The target is a helix-turn-helix domain from Pseudomonadota.

Target sequence: MNTIQASKLFESLSSPIRLAIFQQLTAAGSTGMIAGDLAKQLNLAPNNVSFHLKSLLHSGLVRVVQEGRHMRYFAELDLMMALTHFLTQNCCSQTGESCQ

Starting nanobody (VHH), numbered sequentially along the chain: QVQLQESGGGLVQPGGSLTLSCAASGYTFSDYAMGWFRQAPGKENEGVAAIYPGSGYETYADSVKGRFTISRDNAKDTVYLRMNSLKPEDTAIYYCASPLGGGLRRGTYRYWGQGTQVTVSS

Every structure and binding outcome described here was computed, not measured.

The first candidate changed glycine 102 to asparagine in the binder's CDR3. The starting nanobody had no reliable placement on the target, so Gly102 had no assignable contacts. Predicted binding was essentially unchanged, and the starting design remained the parent. The placement stayed uncertain with Asn102.

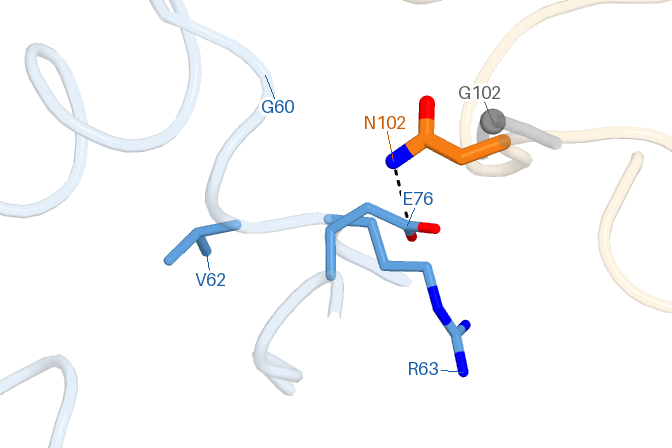
Glycine 102 to asparagine, with the old residue in gray, the new one in orange, and target Gly60, Val62, Arg63 and Glu76 in blue. Here and below, any dashes link polar atoms that lie close in one sampled model; the discussion ignores those that don't recur across predictions.

In CDR2, serine 55, also without defined partners, was mutated to threonine. This candidate was a poorer predicted binder and was discarded. It had no dependable pose to explain the loss.

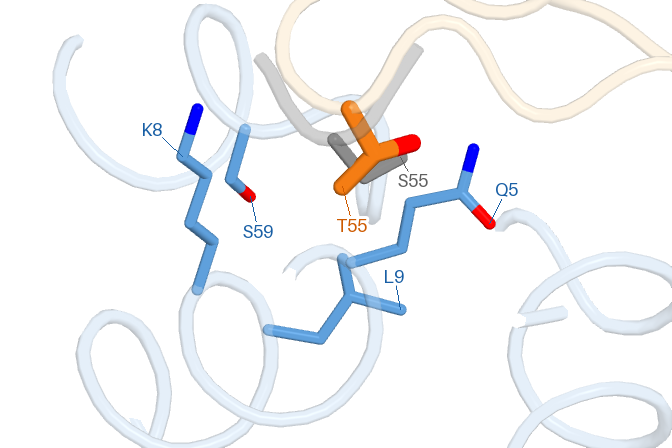
Serine 55 to threonine, with target Gln5, Lys8, Leu9 and Ser59.

The next candidate combined serine 55 to threonine, glutamate 58 to proline and leucine 100 to valine, all at positions with unknown contacts. The set was predicted to destabilize the complex and was dropped. The binder still could not be placed, and no single mutation could be blamed.

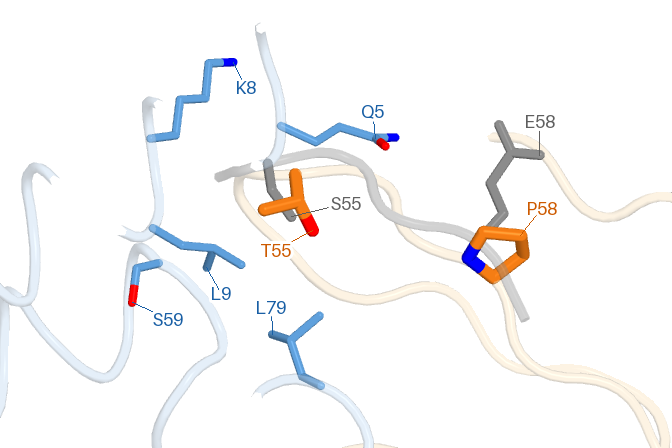
Serine 55 to threonine and glutamate 58 to proline, with target Gln5, Lys8, Leu9, Ser59 and Leu79.

Tyrosine 52 to valine, proline 53 to histidine and glycine 102 to asparagine were then made in the same unplaced parent. A poorer predicted binder resulted, so the parent was kept. Again, there were no trustworthy contacts to interpret.

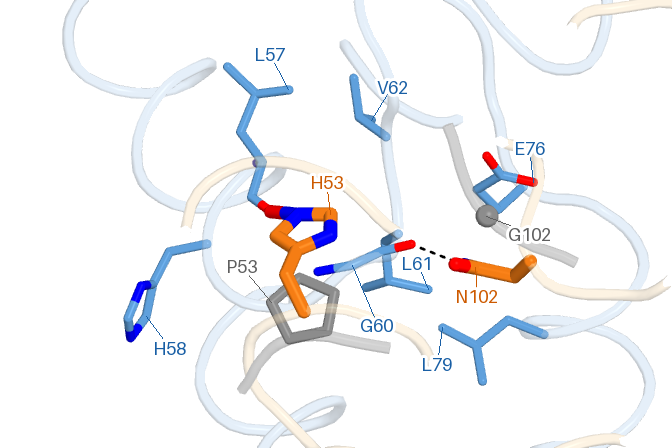
Proline 53 to histidine and glycine 102 to asparagine, with target residues including Leu57, His58, Val62 and Glu76.

In CDR1, aspartate 31, whose partners were likewise undefined, was changed to glycine. The mutation was predicted to destabilize the complex and was not retained. The pose remained unresolved, as did the cause.

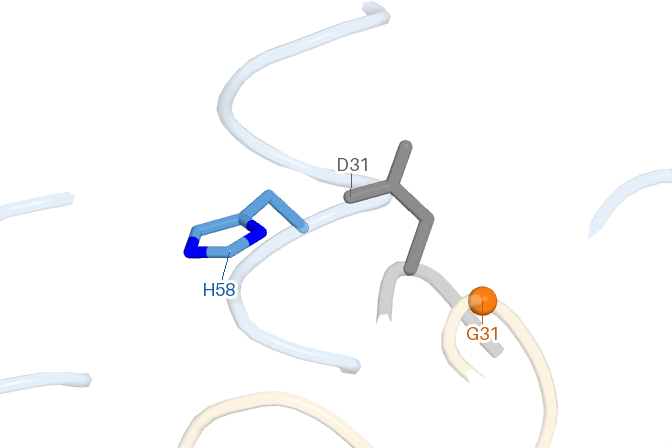
Aspartate 31 to glycine, with target His58.

Another candidate changed proline 99 to tryptophan in CDR3, where the proline had no established contacts. It was a far better predicted binder and became the parent. The nanobody now took a well-defined position, with Trp99 hydrogen-bonded to the backbone of target Val64 and resting against target Val64 and Met71. Tryptophan offers both a broad nonpolar face and an NH donor, a combination that probably anchored the loop to the target's strands. Removing proline's backbone constraint may also have helped.

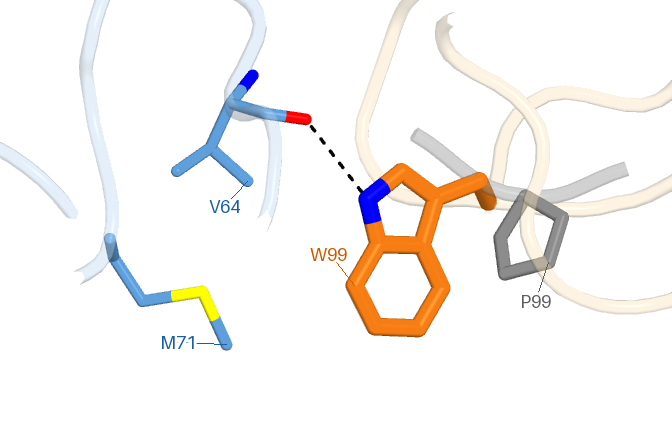
Proline 99 to tryptophan, with target Val64 and Met71.

In this parent, glycine 101 only grazed target Val62 and Arg63. Mutating it to glutamate was predicted to destabilize the complex greatly, and glycine was kept. The candidate no longer had a reliable pose. The loop may have needed glycine's small size, or the backbone angles that it adopts more easily than other residues.

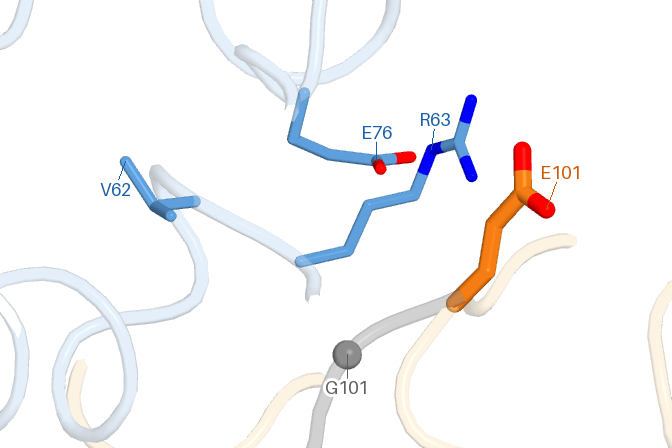
Glycine 101 to glutamate, with target Val62, Arg63 and Glu76.

Proline 53 to leucine, leucine 100 to asparagine and glycine 101 to tyrosine were tested together. Pro53 had rested on target His58, Leu100 had packed against target Val64 and shared a main-chain hydrogen bond with it, and Gly101 had brushed target Val62 and Arg63. The candidate was a far poorer predicted binder and was set aside.

Leu53 still met target His58, and binder Gly54 gained a main-chain bond to that residue. Tyr101 lay against target Arg63 and Glu76 and hydrogen-bonded to the latter. However, Asn100 scarcely reached target Leu57 and Val64, Trp99 lost both interactions with Val64, and binder Thr108 lost its bond to target Arg63. The new contacts apparently could not make up for the disrupted strand contacts, although the mutations' separate effects were unknown.

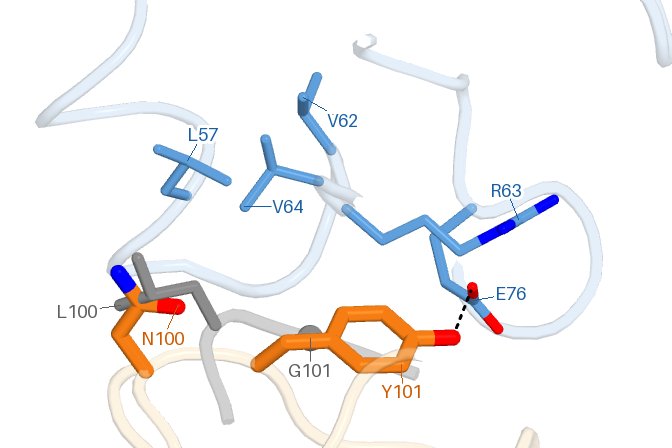
Leucine 100 to asparagine and glycine 101 to tyrosine, with target Leu57, Val62, Arg63, Val64 and Glu76.

Serine 55 to threonine was tried again, now in the Trp99 parent, where the serine touched target Gln5 and Leu9. Predicted stability stayed about level, and the parent was unchanged. Thr55 kept both contacts and hydrogen-bonded through its backbone to Gln5, while binder Gly56 lost such a bond. Binder Arg105 gained a salt bridge with target Glu76, but the rearrangement seemed to bring little net benefit.

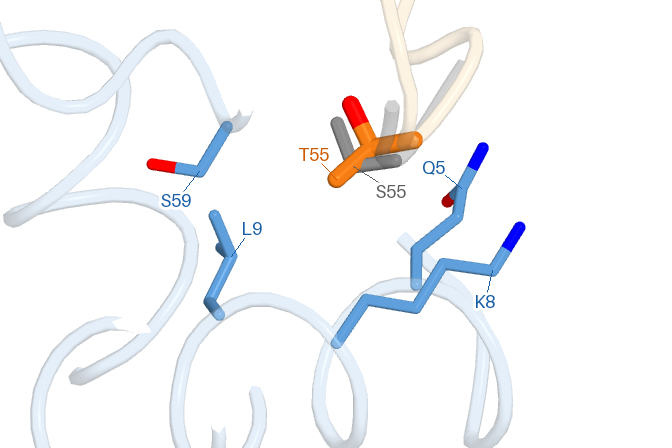
Serine 55 to threonine, with target Gln5, Lys8, Leu9 and Ser59.

The following candidate carried proline 53 to aspartate, glycine 56 to tyrosine and tryptophan 99 to methionine. In the parent, Pro53 met target His58, the Gly56 backbone bonded to target Gln5, and Trp99 engaged target Val64 and Met71. The combination was predicted to destabilize the complex severely and was rejected. No clear pose survived. Losing the tryptophan was a plausible cause, since methionine's side chain cannot donate a hydrogen bond, but the other mutations may have contributed.

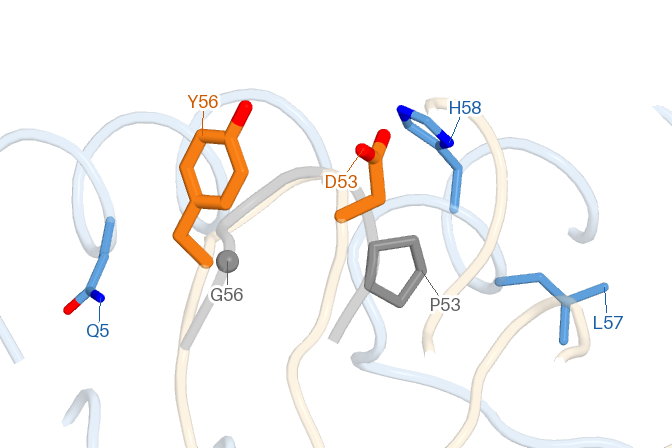
Proline 53 to aspartate and glycine 56 to tyrosine, with target Gln5, Leu57 and His58.

Next came glycine 56 to glutamate, glycine 101 to alanine and threonine 108 to lysine. Gly56 had bonded to target Gln5, and Gly101 had skimmed target Val62 and Arg63. Thr108 had hydrogen-bonded to target Arg63 while lying against it and Val65. This far poorer predicted binder was also discarded, and it could not be placed reliably. Lys108 might have been repelled by target Arg63, or the loops might have depended on their glycines.

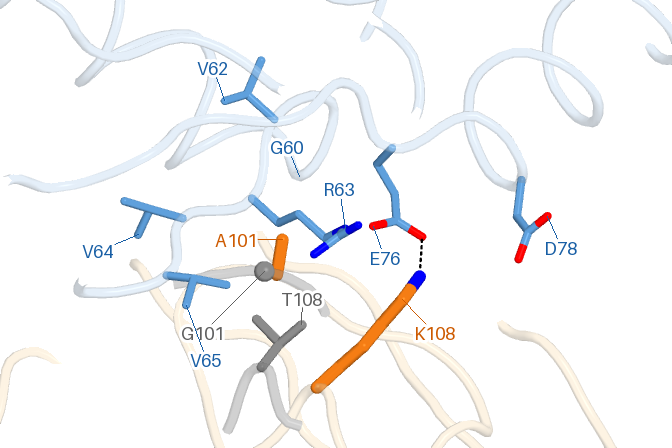
Threonine 108 to lysine and glycine 101 to alanine, with target residues including Val62, Arg63, Val64 and Val65.

Three adjacent mutations followed in CDR2: proline 53 to glutamine, glycine 54 to threonine and serine 55 to threonine. Pro53 had contacted target His58, the Gly54 backbone had bonded to target Lys8, and Ser55 had touched target Gln5 and Leu9. Together they were predicted to stabilize the complex, and all three joined Trp99 in a new parent.

Gln53 hydrogen-bonded to the backbone of target Leu57. Thr54 kept the bond to target Lys8, packed against Lys8 and His58, and bonded to both the backbone and side chain of His58. Thr55 kept the serine's contacts and added a backbone bond to target Gln5. This polar network probably outweighed the loss of two bonds, from binder Gly56 to target Gln5 and from binder Leu100 to target Val64.

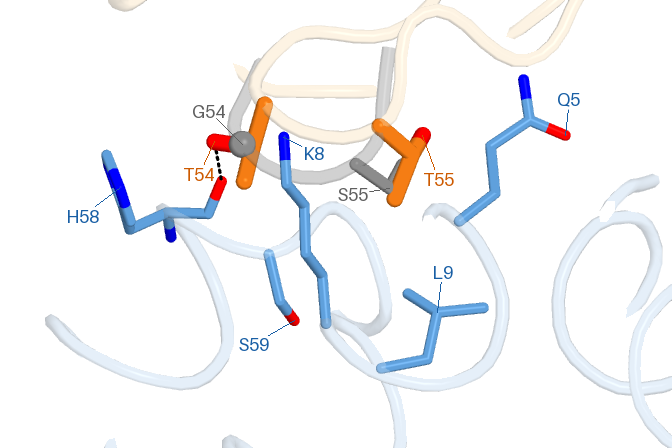
Glycine 54 to threonine and serine 55 to threonine, with target Gln5, Lys8, Leu9, His58 and Ser59.

That parent then received threonine 55 to isoleucine, leucine 100 to valine and arginine 110 to aspartate. Thr55 had engaged target Gln5 and Leu9, Leu100 had leaned on target Val64, and Arg110 had only just reached target Gln66. The result was a far poorer predicted binder and was not carried forward. Its placement was uncertain. The shorter valine may have weakened packing at the strand, but its effect could not be separated from the other changes.

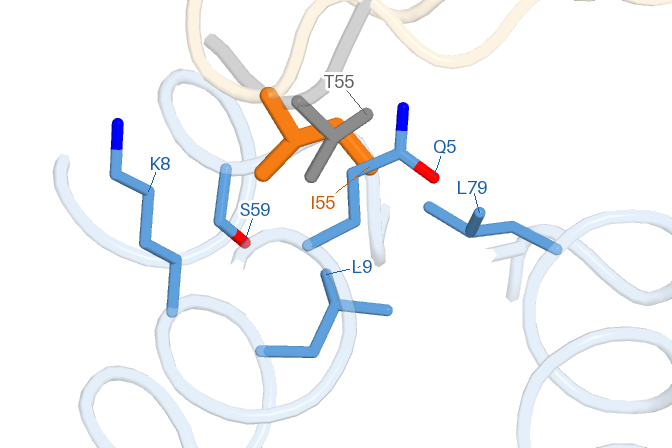
Threonine 55 to isoleucine, with target Gln5, Lys8, Leu9, Ser59 and Leu79.

A single reversion, threonine 54 to glycine, altered the residue that packed against and bonded to target Lys8 and His58. It was predicted to destabilize the complex, so Thr54 stayed. Gly54 retained only the backbone bond to Lys8, although binder Gln53 now touched target His58 and binder Leu100 regained its main-chain bond with target Val64. This comparison isolated a contribution from the threonine, most likely its packing and its hydrogen bonds with His58.

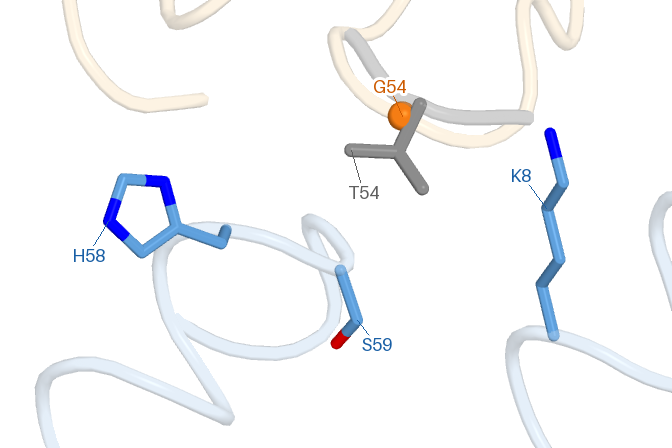
Threonine 54 to glycine, with target Lys8, His58 and Ser59.

Tyrosine 52, which hydrogen-bonded to target Glu76 and lay against Glu76 and Leu79, was mutated to tryptophan. The candidate was a better predicted binder and became the parent. Trp52 preserved those interactions and also reached target Asp78. The larger ring probably covered more of this patch, while its NH could replace the tyrosine hydroxyl as a donor to the acidic side chain.

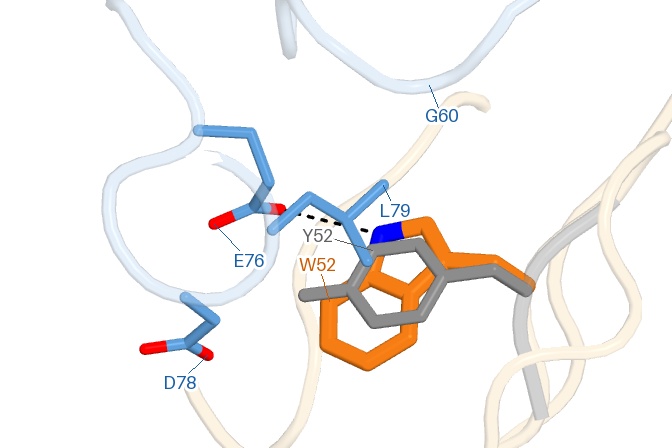
Tyrosine 52 to tryptophan, with target Gly60, Glu76, Asp78 and Leu79.

In CDR3, glycine 103 made only glancing contact with target Glu76 and Asp78. Changing it to tyrosine was predicted to destabilize the complex greatly, and the parent was retained. The candidate had no dependable pose. The ring may have lacked room, or the loop may have required glycine's flexibility.

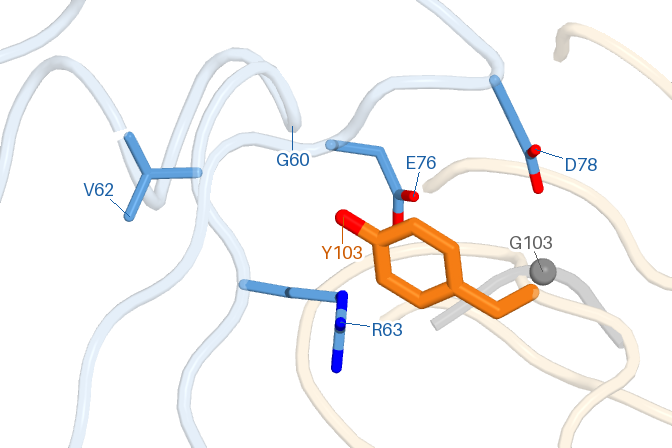
Glycine 103 to tyrosine, laid onto the parent's pose, with target Gly60, Val62, Arg63, Glu76 and Asp78.

The best design overall carried Trp52, Gln53, Thr54, Thr55 and Trp99. It was a far better predicted binder than the starting nanobody and had a confidently modelled interface.

Final sequence: QVQLQESGGGLVQPGGSLTLSCAASGYTFSDYAMGWFRQAPGKENEGVAAIWQTTGYETYADSVKGRFTISRDNAKDTVYLRMNSLKPEDTAIYYCASWLGGGLRRGTYRYWGQGTQVTVSS

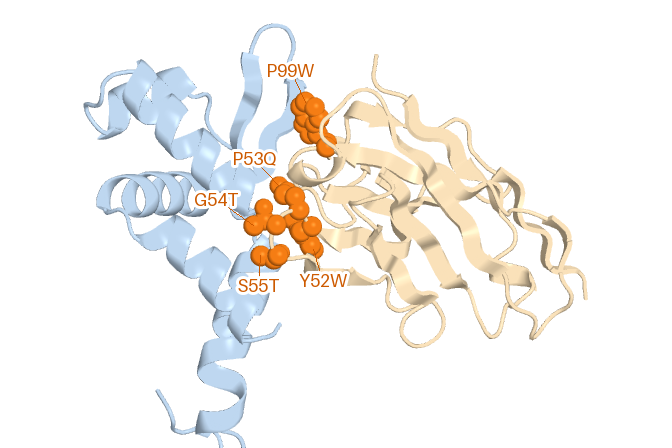
The whole final complex, with the target in pale blue, the binder in pale orange and the side chains that differ from the start as orange spheres.

Against this target, the predictions favored two large aromatic residues that could also donate hydrogen bonds. Binder Trp99 packed against target Val64 and bonded to its backbone, while binder Trp52 bonded to target Glu76 and covered Asp78 and Leu79. Further packing came from binder Leu100 on target Leu57 and Val64, and from binder Tyr57, which was never varied, on target Met1, Leu79 and Ala82.

Elsewhere, the predictions favored uncharged polar side chains, most clearly binder Thr54, which in the final model bonded to target Lys8 and His58 and packed against His58 and Ser59. Binder Gln53, Thr55 and Thr108 bonded to target Leu57, Gln5 and Arg63, respectively, although none was shown to help alone.

The predictions disfavored replacing binder Gly101 or Gly103 with larger residues, even though these glycines hardly touched the target. They also disfavored every combination that removed Trp99, Leu100 or Thr108, the binder residues lying along the target strand from Arg63 to Val65.